The target was a bacterial thioesterase domain-containing protein. Its binding site lay mostly across β-strands, with adjoining loops at the edges.

Target sequence: MLTDKEKLKLLETHKPPCLDTLKGRATQLNSEKQTVIMEFDAVPEFCHSEAQIVQGGFITGMMDTCMAHLLIALLDFKFNPMSLDINVSFLAPAHPGILVAEAKILRIGKSIAFLSSTLSQGEKLVATSTSTIKLIPRL

Starting antibody Fv: VH: QVQLVQSGAEVKKPGASVKVSCKASGYNIKYYYLHWVRQAPGQGLEWMGRIDPYKGDTKYAPRLQDRVTMTRDTSTSTVYMELSSLRSEDTAVYYCARLHHLVSNYWGQGTTVTVSS VL: DVVMTQSPLSLPVTLGQPASISCKSSQSLLLIVGFILLNWFQQRPGQSPRRLIYEVSNRDSGVPDRFSGSGSGTDFTLKISRVEAEDVGVYYCMQSFEEPRTFGQGTRLEIK

This is the structural model for those sequences.
Amino acid sequence: MLTDKEKLKLLETHKPPCLDTLKGRATQLNSEKQTVIMEFDAVPEFCHSEAQIVQGGFITGMMDTCMAHLLIALLDFKFNPMSLDINVSFLAPAHPGILVAEAKILRIGKSIAFLSSTLSQGEKLVATSTSTIKLIPRL
Amino acid sequence: QVQLVQSGAEVKKPGASVKVSCKASGYNIKYYYLHWVRQAPGQGLEWMGRIDPYKGDTKYAPRLQDRVTMTRDTSTSTVYMELSSLRSEDTAVYYCARLHHLVSNYWGQGTTVTVSS
Amino acid sequence: DVVMTQSPLSLPVTLGQPASISCKSSQSLLLIVGFILLNWFQQRPGQSPRRLIYEVSNRDSGVPDRFSGSGSGTDFTLKISRVEAEDVGVYYCMQSFEEPRTFGQGTRLEIK
Repeated sequence: MLTDKEKLKLLETHKPPCLDTLKGRATQLNSEKQTVIMEFDAVPEFCHSEAQIVQGGFITGMMDTCMAHLLIALLDFKFNPMSLDINVSFLAPAHPGILVAEAKILRIGKSIAFLSSTLSQGEKLVATSTSTIKLIPRL
Repeated sequence: QVQLVQSGAEVKKPGASVKVSCKASGYNIKYYYLHWVRQAPGQGLEWMGRIDPYKGDTKYAPRLQDRVTMTRDTSTSTVYMELSSLRSEDTAVYYCARLHHLVSNYWGQGTTVTVSS
Repeated sequence: DVVMTQSPLSLPVTLGQPASISCKSSQSLLLIVGFILLNWFQQRPGQSPRRLIYEVSNRDSGVPDRFSGSGSGTDFTLKISRVEAEDVGVYYCMQSFEEPRTFGQGTRLEIK
């Protein structure tokens, strides 16, 4: 059975290309609490205007990726998560710099999982989300 | 590696002001709040306030808001806390800290401020 | 302001025995999406504080697994399963649910 440190290494080694685009990385995994923390280096190219406000689609992508990474790690890399929905509440603007996401399990069934997440910047809560995710076995 | 290095100890008279510096290294200070927490001799921790160094936005503890000012100089990666109208009760160790609710926390070494006549 | 109340304020413990520290908040620390913003800090003699636990029960990196946190809503507990000499110090809970951030009064742990 892989430790949380080993799982974090596998997440980094096999990260999807979109994570590079989002400039994200998983930094902490807690299998007992069923949570993951990811950090994202938002660049000016993520902003929708010269006001330097990160576009909501990038915020959504960061949170979606965080919830997917949690499922991949908790299910021992045996399932591909496929998002069926994502509900995002945007609470405050974000600017270029580091954004921190945390995801947790609300419920895992045989084929469907329910997750929630937060995204913060400098401790300011930027957004919250929930998602329903289909679990697709690998091989 | 993240480090927070504070300015040295201060001895002040009642009614004066003190300005403590906190120099950050190992990360970009614009992206994380920096907090100030003080501890009087034999007492617990008291949150004084925090600064968002990105735009310089601040929030102060209500007990101190009339006397405390926090500023930053992003070009030197330094945050400052100034406390005015000092009283003997302000004698304490003053800490700067990165107290992010999820990411690793880091504390400065503390700055002793002594207020005596 | 959220008031954080710790008990006991003084906790003498025999080496190798368990210790338990209570923290109560004057209001719920629960976010709508199910995250609870309660932290525990340790301050060893002569040192700056360090965080042990965030979000009730998550140990920071390098924190031994003999430290555990639990609780919900307004009632929280820090446990040390077997106290070691290096655990001597003062323990604080702190809420990061709202500003101002507030600490408990502290619990002084000593070896008797």

All structures and binding effects described here were predicted by computation, and none was measured. Numbering is sequential along each chain, and binder residues are marked heavy or light.

Round 1 changed K to T at heavy position 30, in CDR-H1, where the lysine had no steady target contact. With this mutation, predicted affinity rose, and it was kept. The threonine only grazed target H95, too little contact to explain the gain.

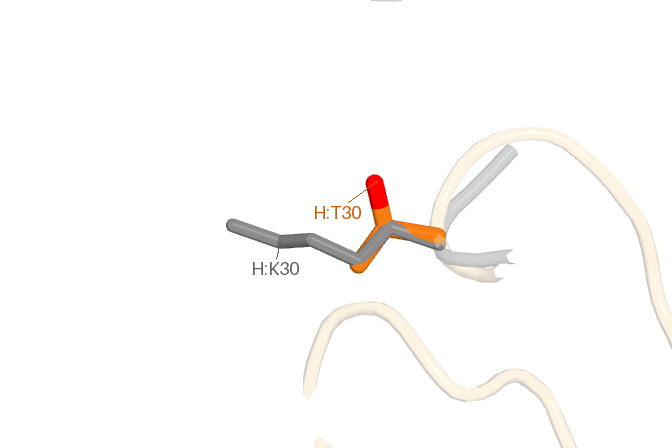
K to T at heavy position 30, with the old side chain gray and the new one orange; target residues, blue in other close-ups, are too distant to appear. In every panel, a dashed line is a polar contact in that particular model; some don't hold up in repeat predictions, and the text doesn't count them.

Round 2 changed Y to V at heavy position 31, whose ring had rested against target G97 and I98. Per the model, binding moved downward relative to the best design so far, and the tyrosine stayed. Valine reached only target I98, suggesting that a larger side chain was needed to cover both residues.

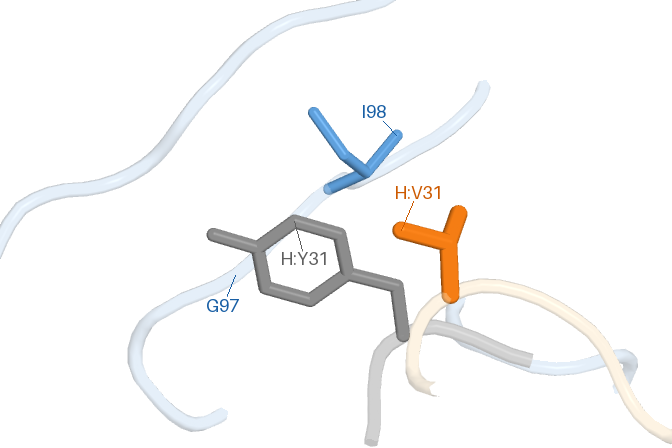
Y to V at heavy position 31, with target G97 and I98.

Round 3 changed G to Q at light position 34, in CDR-L1, where glycine made a backbone hydrogen bond to target K104. The computed result was essentially no change in binding, so glycine remained. Glutamine preserved the bond, which needs no particular side chain. Elsewhere, light E55 gained a salt bridge to target K104 while light V33 lost contact with target T128, changes that may have offset each other.

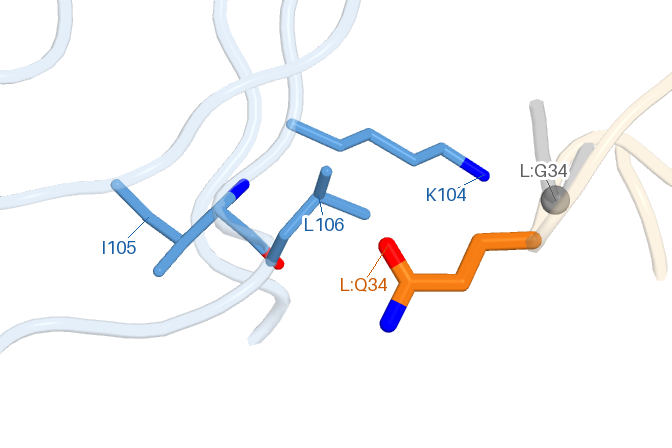
G to Q at light position 34, with target K104, I105 and L106.

Round 4 changed L to R at heavy position 102, in CDR-H3. The leucine had lain against target I37, V100 and E102, with a backbone hydrogen bond to target Q28. Predicted affinity fell sharply, and the mutation was dropped. The variant could not be placed reliably on the target, probably because a long, charged side chain suited this largely hydrophobic patch poorly.

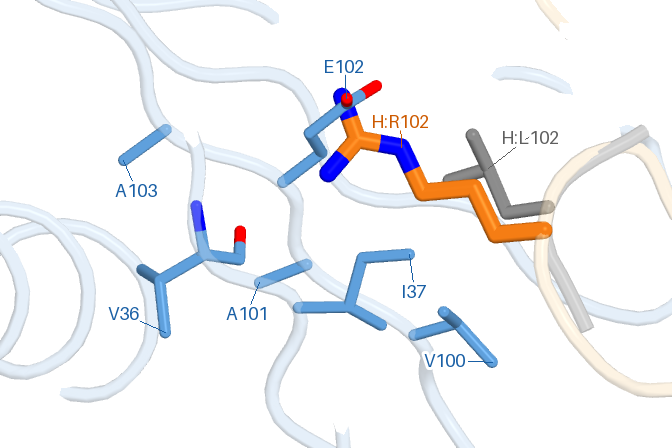
L to R at heavy position 102, laid onto the earlier design's pose, with target I37, V100 and E102.

Round 5 changed I to L at light position 32, a CDR-L1 residue that just brushed target T128. Modelled binding moved neither up nor down appreciably, and isoleucine was retained. Leucine made no steady contact, consistent with a peripheral position that accepted either isomer.

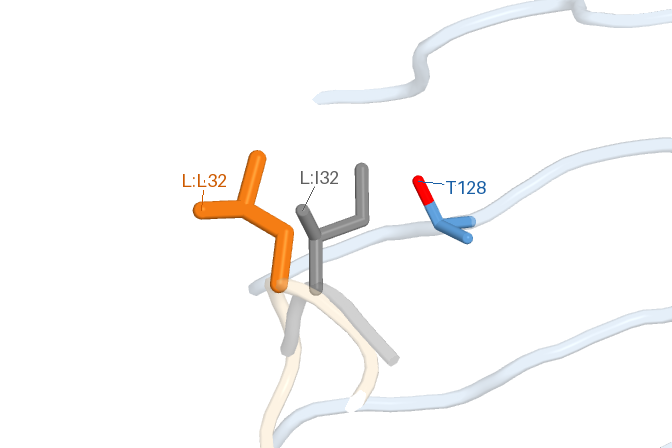
I to L at light position 32, with target T128.

Round 6 changed Y to D at heavy position 54, in CDR-H2, where tyrosine hydrogen-bonded to target Q52 and leaned on target H95. The predicted result was a large loss of binding, and the mutation was discarded. No dependable bound arrangement emerged. Aspartate offers little nonpolar surface and is costly to shield from water, either of which may have mattered here.

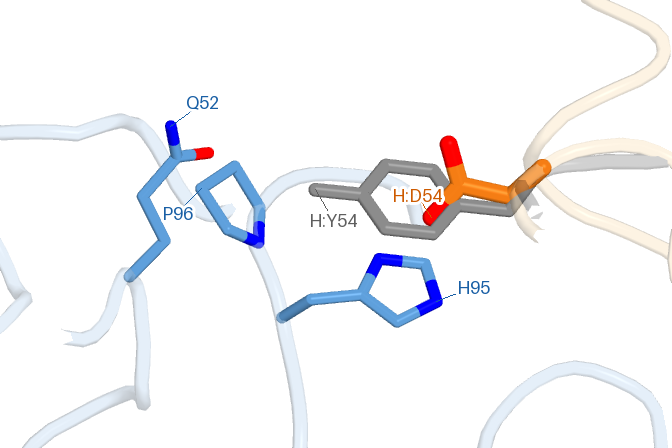
Y to D at heavy position 54, laid onto the earlier design's pose, with target Q52, H95 and P96.

Round 7 changed Y to L at heavy position 54, again replacing the partner of target Q52 and H95. Expected affinity held about steady, and tyrosine stayed. Leucine only skimmed target P96, while heavy H35 gained packing against target E123 and light I32 replaced light V33 against target T128. The ring and its hydrogen bond thus seemed dispensable, pointing to charge or small size as the trouble with aspartate.

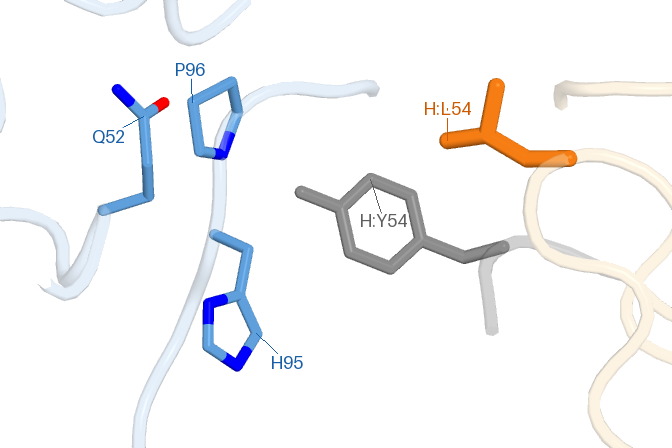
Y to L at heavy position 54, with target Q52, H95 and P96.

Round 8 changed E to H at light position 55, in CDR-L2, where the glutamate sat near the like charge of target E102. Per the model, binding moved steeply downward, so glutamate was kept. The variant had no trustworthy placement on the target. Removing an apparent repulsion might have been expected to help, and the contacts did not explain the loss.

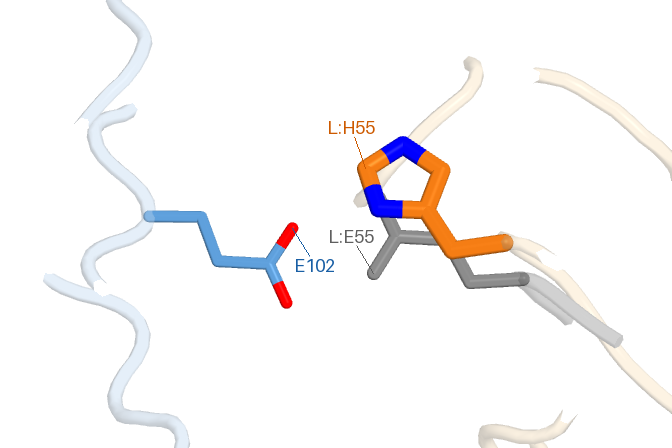
E to H at light position 55, with target E102.

Round 9 changed Y to T at heavy position 32, a CDR-H1 residue in marginal contact with target E39 and I98. The computed result was little change in binding, and the mutation was not adopted. Threonine grazed target G122 and E123, while packing was lost between heavy Y31 and target G97 and between heavy H101 and target E123. These shifts apparently had little net cost.

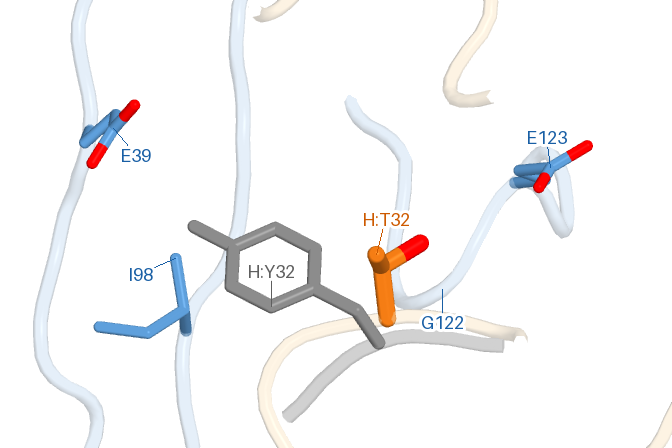
Y to T at heavy position 32, with target E39, I98, G122 and E123.

Round 10 changed Y to R at heavy position 32, replacing the same tyrosine beside target E39 and I98. Predicted affinity stayed about level, and tyrosine again remained. Arginine formed a salt bridge with target E39, and heavy D52 gained a hydrogen bond to target H95. The new polar pairs may have only repaid the cost of displacing water.

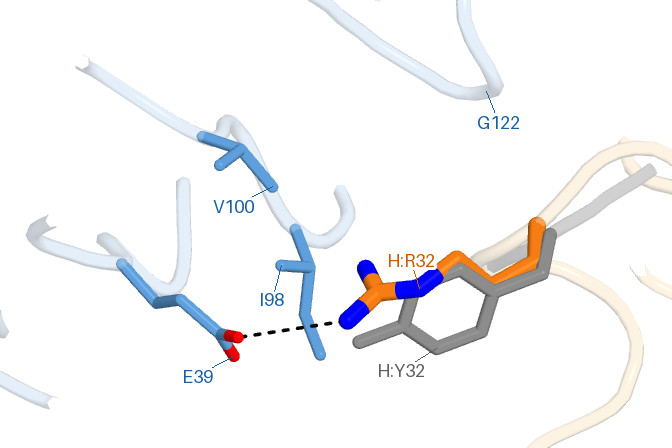
Y to R at heavy position 32, with target E39, I98, V100 and G122.

Round 11 changed S to K at heavy position 104, a CDR-H3 residue without a lasting target contact. Modelled binding moved upward relative to the best design so far, and the mutation was carried forward alongside heavy T30. The lysine made no steady contact either, leaving the gain unexplained, although longer-range attraction to the site's glutamates was one possibility.

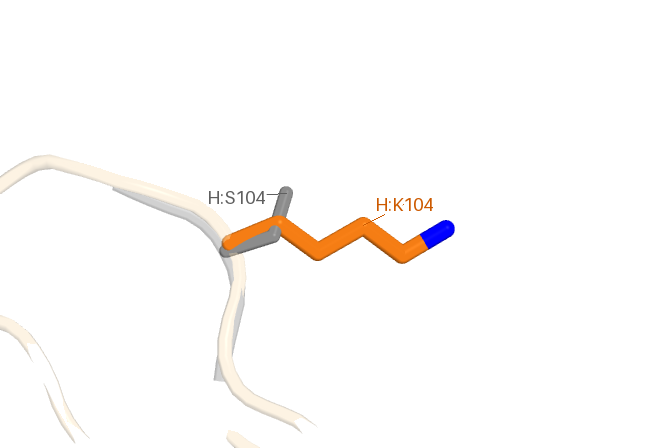
S to K at heavy position 104, with no target residue near enough to draw.

Round 12 changed Y to G at heavy position 33, in CDR-H1, where the ring covered target G122 and E123. The predicted result was a loss of binding, so tyrosine was retained. Glycine scarcely reached target G122, and heavy P53 now met target Q121 and G122. That contact presumably could not make up for the missing ring or a more flexible backbone.

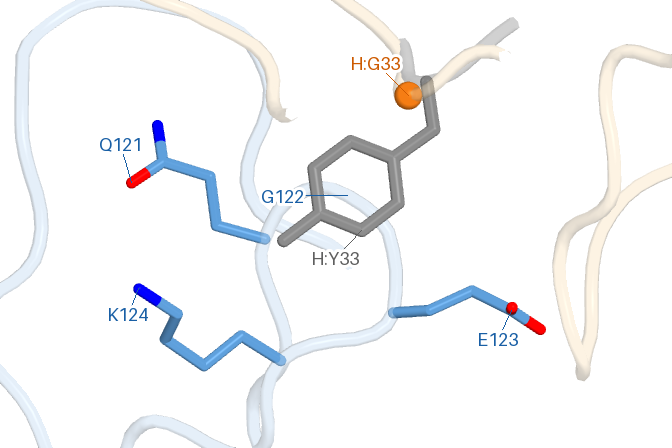
Y to G at heavy position 33, with target Q121, G122, E123 and K124.

Round 13 changed L to R at light position 37, in CDR-L1, where leucine had no consistent contact with the target. Computed affinity rose, and the mutation was kept. Arginine formed a salt bridge with target E102, and light S57 gained contact with target K33. The positive charge may also have eased the repulsion between target E102 and light E55.

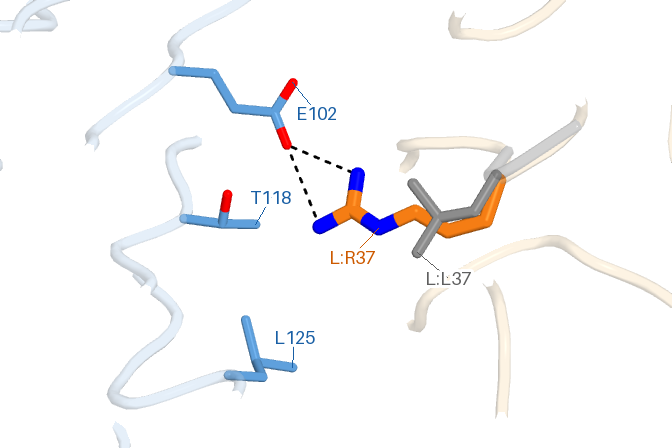
L to R at light position 37, with target E102, T118 and L125.

Round 14 changed H to Y at heavy position 101, in CDR-H3, where histidine made a backbone hydrogen bond to target E123. Per the model, binding moved downward, and histidine stayed. Tyrosine preserved the bond and added packing against target E123, while heavy H100 gained a hydrogen bond to target S120, so the contacts did not account for the decline.

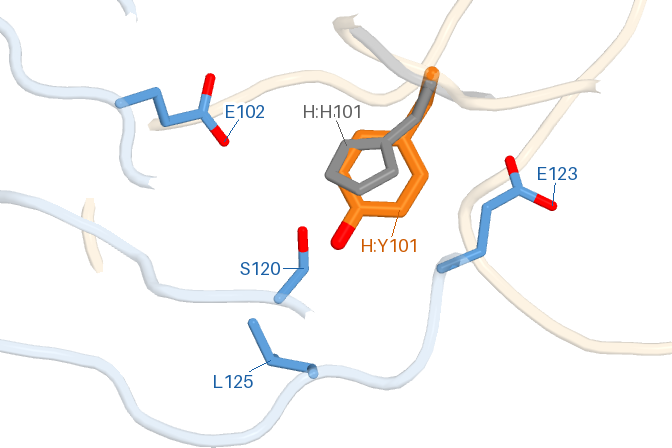
H to Y at heavy position 101, with target E102, S120, E123 and L125.

The best design overall came from round 13 and combined K to T at heavy position 30, S to K at heavy position 104 and L to R at light position 37. Its predicted binding was far better than that of the start, and its interface was modelled with confidence.

Final design: VH: QVQLVQSGAEVKKPGASVKVSCKASGYNITYYYLHWVRQAPGQGLEWMGRIDPYKGDTKYAPRLQDRVTMTRDTSTSTVYMELSSLRSEDTAVYYCARLHHLVKNYWGQGTTVTVSS VL: DVVMTQSPLSLPVTLGQPASISCKSSQSLLLIVGFIRLNWFQQRPGQSPRRLIYEVSNRDSGVPDRFSGSGSGTDFTLKISRVEAEDVGVYYCMQSFEEPRTFGQGTRLEIK

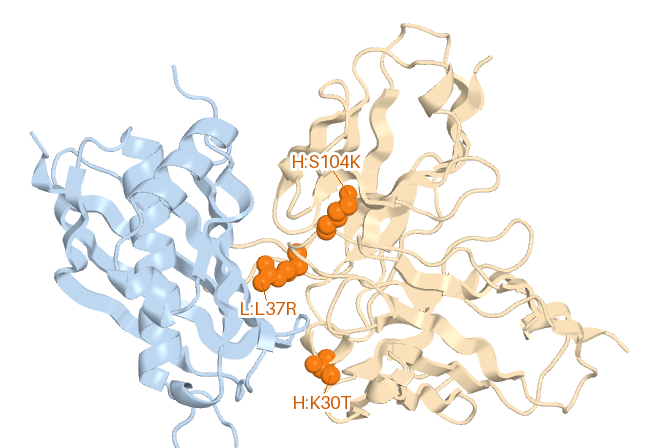
The final complex, with the target pale blue, the binder pale orange and the side chains that differ from the start as orange spheres.

For this target, the predictions favored nonpolar cover for the strands: heavy L102 and V103 over target I37 and V100, and light F35 across target E102 to K104 and S116 to T118. They preferred large aromatic side chains at heavy positions 31 and 33, against target G97 and I98 and target G122 and E123, respectively. Both target E102 and E123 had arginine partners, light R37 and R101, although only the first pairing was tested. Heavy T30, H101 and K104 and light E55 were also preferred, for reasons the contacts left open.

The predictions disfavored arginine at heavy position 102, aspartate at heavy position 54 and histidine at light position 55 most strongly, followed by small residues at heavy positions 31 and 33 and tyrosine at heavy position 101. Heavy position 54 accepted either of two bulky, uncharged side chains, and heavy position 32 and light positions 32 and 34 tolerated the mutations tried. An added contact or a removed like charge was not in itself enough to improve predicted binding.